Biochemist: The binder covers a surface of strands and loops, edged by helices, on an ACT domain-containing protein from Mycobacteriales.

The target sequence: MRTAVVRVGVDPAGELGAEQLSDGMATLRELLGDRGAEVLDNQLAELPAHRREVEVLIAGDDAPELQAIAMDLCAKAFGTSPAAGVVTFVSRGTDEDVRGVLAGFGLTGDIERTVDGEGWDVVTVTLDKADLARIPESRVHTALEASLNCEVHIRTV

The starting minibinder: RDVRADLEIYLGNELVGSETYDSSQIDFERLRFRANFSLTNPSDEEQLFRVYLIVRDDDDDDDDEIISYDSRTILIDPNVPGRHFSSDFNLN

Folding the sequences together gives this model.
């Protein structure tokens, strides 16, 4: 089971001042603590309204479900109508992370890790071409690179 | 308008690394920017790193406002002398 990092725009309409943002963060931490989740520290009041995002860490693999949870808690904590942000996952850059990403798409595949001429990891994932008929390769590629933080190639067979 | 991109790496709330890229290093036609960095964990415990790429307004004015940012959260095992990463960040 992975840990998601869910970005949530907590005050997209710019309705809150610094004290209200601080109070909202304190409330959000309490609500998350009750679930064994957490939020990363930030400087919300120093951001323009459209960039007032928090980063919520929640255990799980279902990105849409975790996003819905994080948005609901932010709405309760800040009293606003939050905007959905990007969901990523805490990663170690390992083959287990690759399997986790693939499993999230209902995929399995072979993993080969090599080192390029400058000493950087390159990961090649081999997938069944039939499996990609339902899922765009570019979505899988983007998710893998975001999880591994290295160059990824998809090969189909 | 002049912009810059700042790579900022945090261990917890402590800034442990940074690098600045000026407008000549940014392809304004791309929505993505690839940054290379290394993370080291010499301790006996797992460490959670927060890696941010922040696009800031780099005008002559002193007010360097944040335009956008993207982030990665990376967990490094104990006693890792250094791992190389190459992350492709969104500049939107």
């Amino acid at each position: 089971m992975r840990t998601a990092v869910v970005r949530v725009g907590v005050d997209p309409a710019g309705e809150l001042g610094a004290e209200q943002l601080s109070d909202g963060m304190a409330t959000l931490r309490e609500l998350l603590g009750d679930r064994g989740a957490e939020v990363l520290d930030n400087q919300l009041a120093e951001l323009p309204a459209h960039r007032r995002e928090v980063e919520v860490l929640i255990a799980g693999d279902d990105a849409p479900e975790l996003q819905a949870i994080a948005m609901d808690l932010c709405a309760k904590a800040f009293g606003t109508s939050p905007a959905a942000g990007v969901v990523t996952f805490v990663s170690r850059g390992t083959d287990e992370d690759v399997r986790g990403v693939l499993a999230g798409f209902g995929l399995t595949g072979d993993i080969e890790r090599t080192v390029d001429g400058e000493g950087w990891d390159v990961v090649t994932v081999t997938l069944d071409k039939a499996d990609l008929a339902r899922i765009p390769e570019s979505r899988v590629h983007t998710a893998l690179e975001a999880s591994l933080n290295c160059e990824v190639h998809i090969r189909t067979v | 308008r002049d912009v810059r991109a700042d790579l900022e790496i945090y261990l917890g709330n402590e800034l442990v690394g940074s690098e600045t890229y000026d407008s000549s290093q940014i392809d304004f036609e791309r929505l993505r920017f690839r940054a290379n960095f290394s993370l080291t964990n010499p301790s006996d415990e797992e460490q959670l790193f927060r890696v941010y790429l922040i696009v800031r307004d780099d005008d002559d004015d002193d007010d360097d406002e944040i335009i956008s940012y993207d982030s990665r959260t990376i967990l490094i095992d104990p006693n890792v002398p250094g791992r190389h990463f190459s992350s492709d960040f969104n500049l939107n």

What holds them together?

Structural biologist: Mainly the binder's fifth and sixth strands, which make backbone hydrogen bonds to target Arg51, Ser91, Asn149 and Cys150. Every structure and outcome here is computed, and none is measured. Each mutant is compared with the parent, the best design so far.

Biochemist: What do p.Glu46Asp and p.Asn90Phe do to the binder?

Structural biologist: Predicted binding is essentially unchanged, so the parent stays. In its loop, the shorter Asp46 keeps the salt bridge to target Arg92. Position 90, on strand six, has no steady contact as either residue.

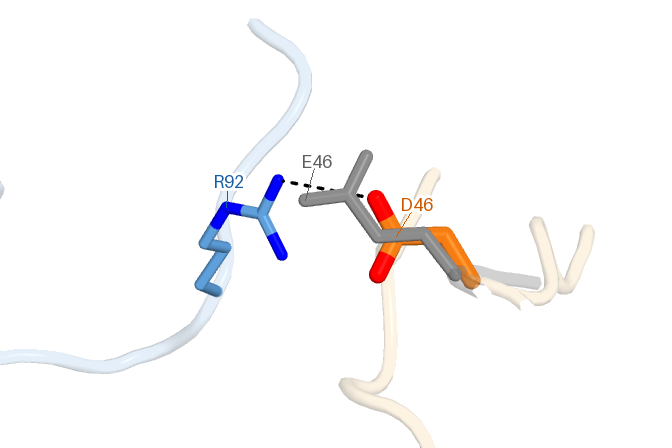
The binder's p.Glu46Asp beside target Arg92, with the old side chain gray, the new one orange and target residues blue. These views use one predicted model apiece and draw its polar contacts as dashes; the description keeps to bonds found in a majority of the models.

Biochemist: How about p.Arg50Lys, p.Ile74Phe, p.Leu75Pro and p.Ser86Arg?

Structural biologist: This mutant is predicted to bind much more weakly and is dropped. It has no reliable placement, so its contacts are unknown. In the parent, Leu75 and Ser86 pair backbones with the target, while Arg50 and Ile74 rest against target Leu40 and Asn149, respectively. Proline lacks an amide hydrogen and might disrupt strand pairing, but any of the four could matter.

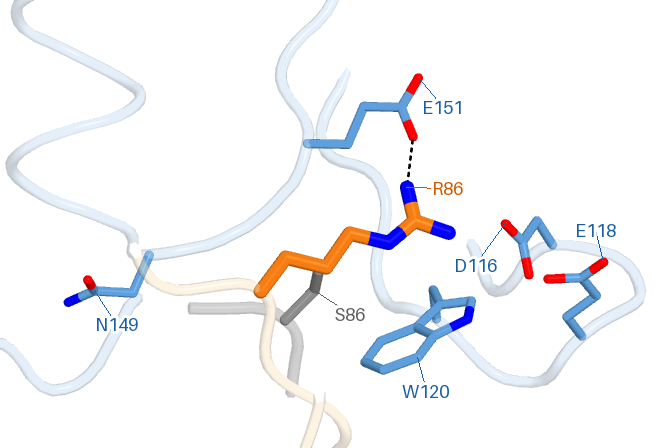
The site of p.Ser86Arg, with target Asp116, Glu118, Trp120, Asn149 and Glu151.

Biochemist: And p.Leu48Ile, p.Tyr69His, p.Arg72Lys and p.Asn92Gln?

Structural biologist: Far worse binding is predicted, again without a dependable structure, and the parent stands. Its Tyr69, on strand five, lies against target Arg7 and hydrogen-bonds to Glu53, and histidine may be too small to do both. The packing of binder Leu48 on target Val90 could also suffer.

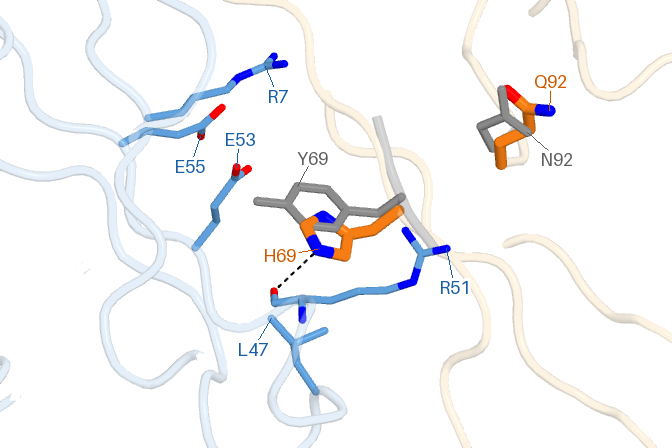
Both p.Tyr69His and p.Asn92Gln, with target Arg7, Leu47, Arg51, Glu53 and Glu55.

Biochemist: What happens with p.Phe37Leu, p.Tyr69Arg, p.Asp70Glu and p.Arg72Glu?

Structural biologist: They too are predicted to bind far more weakly, and are discarded. Three fall on strand five, where Tyr69 and Asp70 engage target Arg7. An arginine at 69 might repel that residue, though the binder's position is too uncertain to tell.

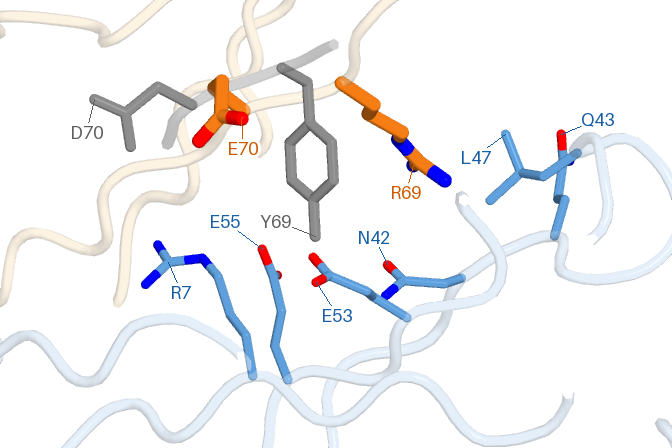
Target Arg7, Leu47, Glu53 and Glu55 around p.Tyr69Arg and p.Asp70Glu.

Biochemist: What about p.Ser68Asp with p.Thr73Tyr?

Structural biologist: The pair is predicted to bind more tightly and becomes the parent. Both lie on strand five. Ser68 only grazed target Arg51, whereas Asp68 forms a salt bridge with it. Thr73 touched target Val5 and Val90; tyrosine also reaches Leu57 and Glu55, hydrogen-bonding to the latter. Its ring and hydroxyl seem suited to this greasy patch with an acidic edge, although either mutation could supply the gain.

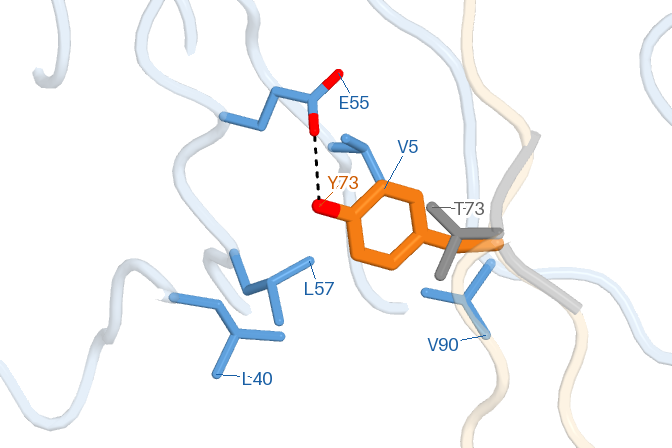
The mutation p.Thr73Tyr among target Val5, Leu40, Glu55, Leu57 and Val90.

Biochemist: How do p.Tyr52Trp, p.Ile66Lys, p.Ile74Leu and p.Arg83Gln fare?

Structural biologist: The prediction is weaker binding, so none is kept. Lys66, in a loop, gains a salt bridge to target Glu46. However, Trp52 on strand four gives up tyrosine's hydrogen bond to target Glu55 and settles against Asn42, while Leu74 loosens its contact with target Asn149. Those losses may outweigh the new charge pair.

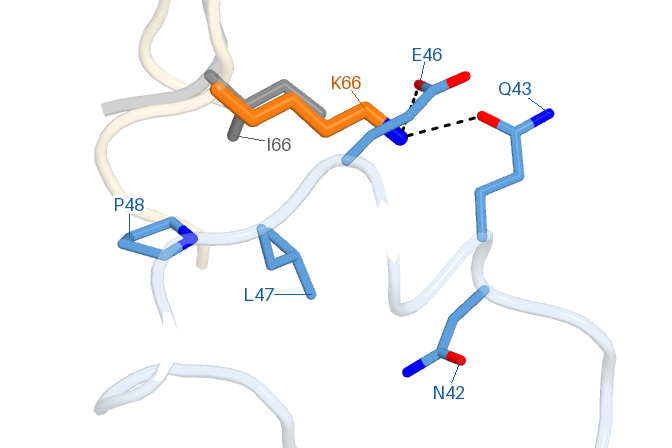
A view of p.Ile66Lys with target Gln43, Glu46 and Leu47.

Biochemist: And p.Arg32His, p.Arg34Met, p.Tyr69Leu and p.His84Phe?

Structural biologist: That mutant is predicted to bind worse and is set aside. Met34, on strand three, cannot keep arginine's salt bridge to target Glu145. Leu69 still touches target Arg51 but loses the hydrogen bonds to it, along with the packing on Leu47. Phe84 retains target Trp120 but leaves Gly119. The cost may be shared.

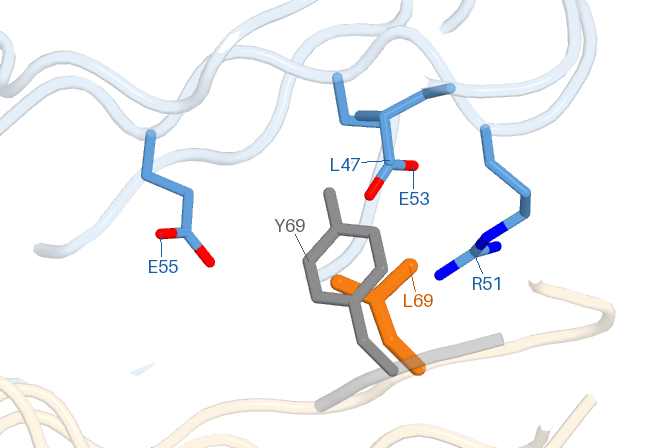
Target Leu47, Arg51, Glu53 and Glu55 around p.Tyr69Leu.

Biochemist: What comes of p.Arg50Gly and p.His84Val?

Structural biologist: Much weaker predicted binding, which leaves the parent in place. Glycine removes the strand-four side chain that lay on target Leu40, and its flexibility may unsettle the strand. Val84, on strand six, touches target Trp120 but no longer Gly119. Binder Tyr73 also shifts from target Leu57 toward Leu40, suggesting that the disturbance spreads.

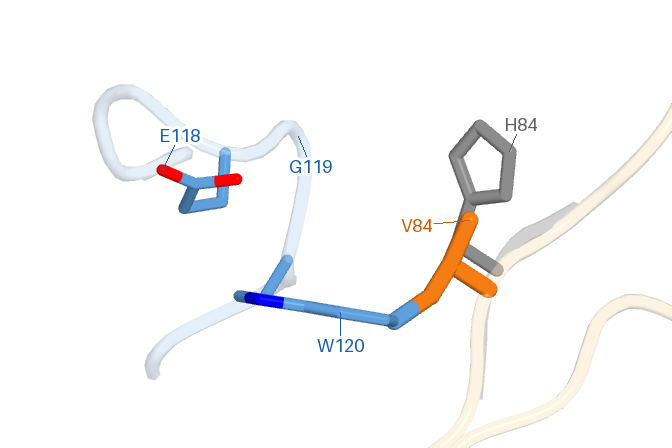
The mutation p.His84Val beside target Glu118, Gly119 and Trp120.

Biochemist: What of p.Asp68Glu, p.Ser71Gln, p.Leu75Phe and p.Phe85Leu?

Structural biologist: Together they are predicted to bind far worse, and are not retained. Glu68 loses the salt bridge to target Arg51, Gln71 exchanges a hydrogen bond to target Glu55 for one to Thr88, and Leu85 only brushes target Asn149. Phe75 adds packing on target Val90, apparently too little to compensate.

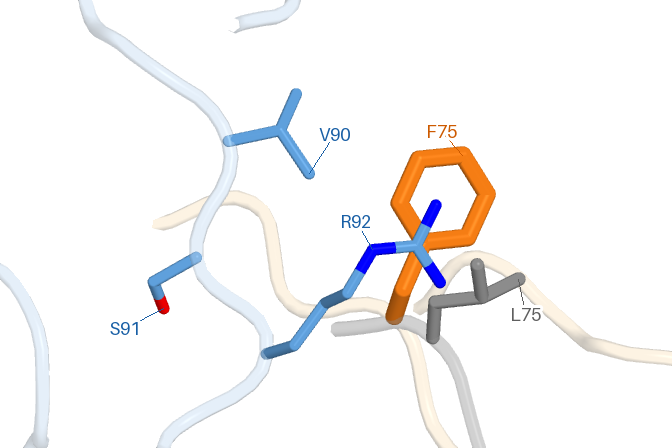
The site of p.Leu75Phe, with target Val90, Ser91 and Arg92.

Biochemist: How about p.Tyr52Trp, p.Tyr73Lys, p.Ser86Glu and p.Asp88Glu?

Structural biologist: This set is predicted to bind much more weakly, so the parent holds. Lys73 forms a salt bridge with target Glu55 but abandons Val5, Leu57 and Val90 and brings positive charge near Arg7. Binder Glu86 keeps its backbone pairing but sits near target Glu151, and Trp52 again loses target Glu55. Lost packing and repulsion probably both contribute.

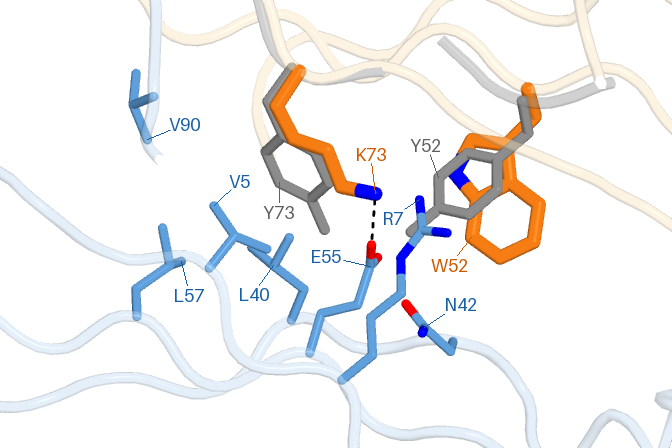
Both p.Tyr73Lys and p.Tyr52Trp, with target Val5, Arg7, Asn42, Glu55, Leu57 and Val90.

Biochemist: And p.Arg34Leu with p.Tyr73Phe?

Structural biologist: Far weaker binding is expected, and neither is carried forward. Phe73 keeps much of the packing but loses target Leu57 and, lacking a hydroxyl, the hydrogen bond to Glu55. Leu34 forfeits the salt bridge to target Glu145. Each removes a polar anchor, and their effects cannot be separated.

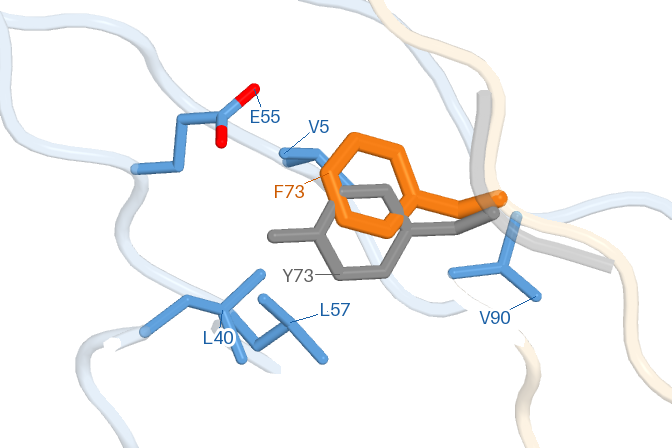
Target Val5, Leu40, Glu55, Leu57 and Val90 surrounding p.Tyr73Phe.

Biochemist: What do p.Glu46Asp, p.Tyr69Trp, p.His84Lys and p.Asn92Gln give?

Structural biologist: A mutant predicted to bind better, and so a new parent. Trp69 keeps tyrosine's contacts with target Leu47 and Arg51 and spreads across Arg7, Glu53 and Glu55. Gln92, at the binder's C-terminus, now hydrogen-bonds to target Arg51. Lys84 stays on target Trp120, while Asp46 has no steady contact here. The broad indole ring plausibly helps, though it is not tested alone.

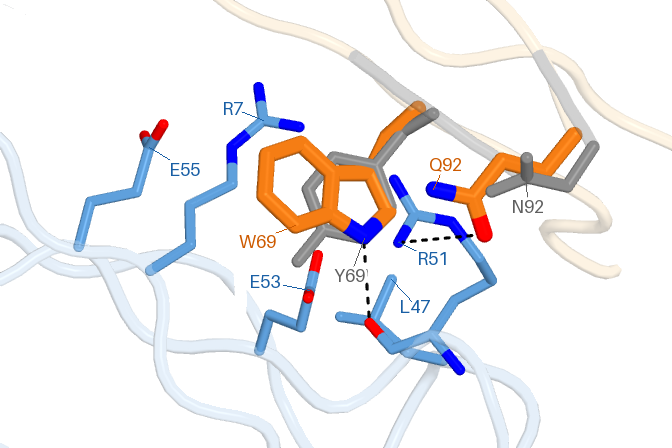
The pair p.Tyr69Trp and p.Asn92Gln, with target Arg7, Leu47, Arg51, Glu53 and Glu55.

Biochemist: What about p.Thr20Ser, p.Asn36Arg, p.Arg72Lys and p.Asn90Phe?

Structural biologist: These are predicted to bind more tightly, and all four pass into the parent. Arg36, on strand three, keeps asparagine's packing on target Trp120 and adds salt bridges to Asp116 and Glu118, a good match for that acidic patch. Lys72 may also ease the repulsion between binder Arg72 and target Arg7. Ser20 and Phe90 make no lasting contact.

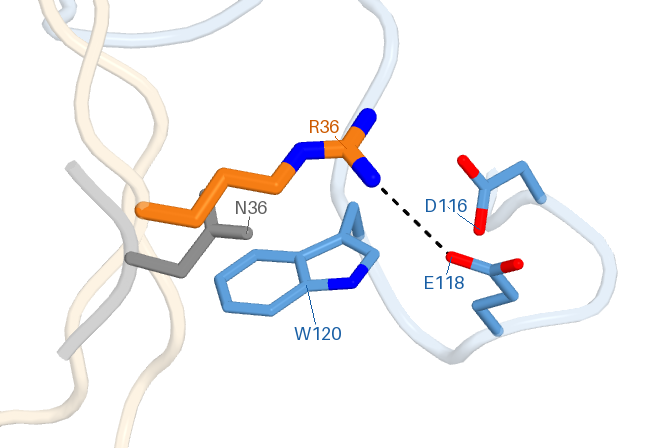
A view of p.Asn36Arg with target Asp116, Glu118 and Trp120.

Biochemist: How do p.Tyr52Phe, p.Asp68Glu, p.Arg83Tyr and p.Lys84Arg compare?

Structural biologist: They are predicted to bind worse and are left behind. On strand six, Tyr83 loses arginine's hydrogen bonds to the backbone of target Arg92 and Gly93, which may be the main cost. Arg84 moves its hydrogen bond from target Glu118 to Gly119. Glu68 keeps the salt bridge to target Arg51 this time, and position 52 makes little contact either way.

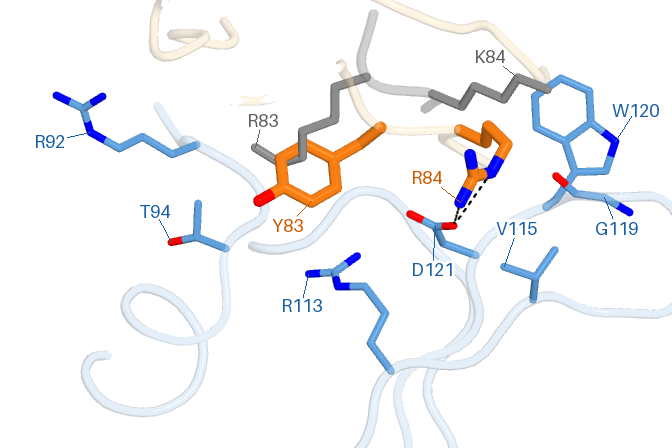
Both p.Lys84Arg and p.Arg83Tyr, with target Arg92, Arg113, Gly119, Trp120 and Asp121.

Biochemist: And p.Tyr52Arg, p.Lys72Phe, p.Tyr73Ile and p.Arg83Lys?

Structural biologist: Weaker binding is predicted, so the parent remains. Ile73 packs against target Val5, Leu40 and Val90 but loses Leu57 and the hydrogen bond to Glu55. Lys83 bonds to target Arg92 but no longer Gly93. New contacts from Arg52 to target Asn42 and from Phe72 to target Asn149 seem not to make up for that.

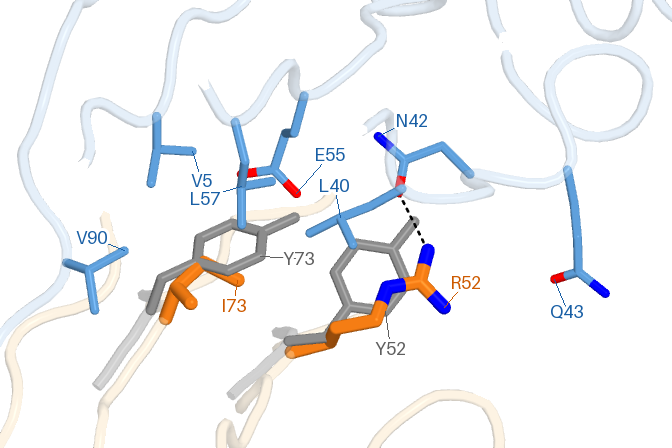
Target Val5, Leu40, Asn42, Glu55, Leu57 and Val90 around p.Tyr73Ile and p.Tyr52Arg.

Biochemist: Which design comes out best overall?

Structural biologist: The current parent, with a confidently modelled interface and far tighter predicted binding than the start. It carries p.Thr20Ser, p.Asn36Arg, p.Glu46Asp, p.Ser68Asp, p.Tyr69Trp, p.Arg72Lys, p.Thr73Tyr, p.His84Lys, p.Asn90Phe and p.Asn92Gln.

Its sequence: RDVRADLEIYLGNELVGSESYDSSQIDFERLRFRARFSLTNPSDEDQLFRVYLIVRDDDDDDDDEIIDWDSKYILIDPNVPGRKFSSDFFLQ

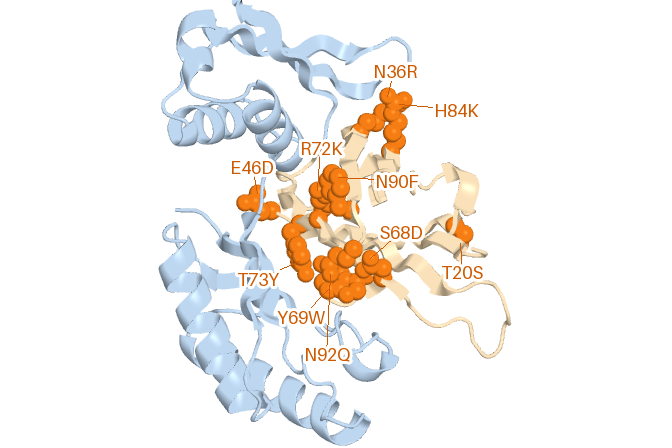
The final complex, with the target pale blue, the binder pale orange and side chains that differ from the start as orange spheres.

Biochemist: So what does this target want from a binder?

Structural biologist: The predictions favor backbone pairing from binder positions 75 and 86, supported by two aromatics: tryptophan at 69, across target Arg7, Leu47 and Arg51, and tyrosine at 73, covering target Val5 and Leu57 while bonding to Glu55. Around them, they favor complementary charges, with Asp68 facing target Arg51, Asp70 facing target Arg7, and Arg36 facing target Asp116 and Glu118. Arginines at binder positions 50 and 83 reach the target's backbone and seem worth keeping.

They disfavor smaller or charged replacements for those aromatics, glycine or proline in the contacting strands, hydrophobic residues at 34, and an acid at 86 near target Glu151. Since the mutations come in groups, each preference remains an inference.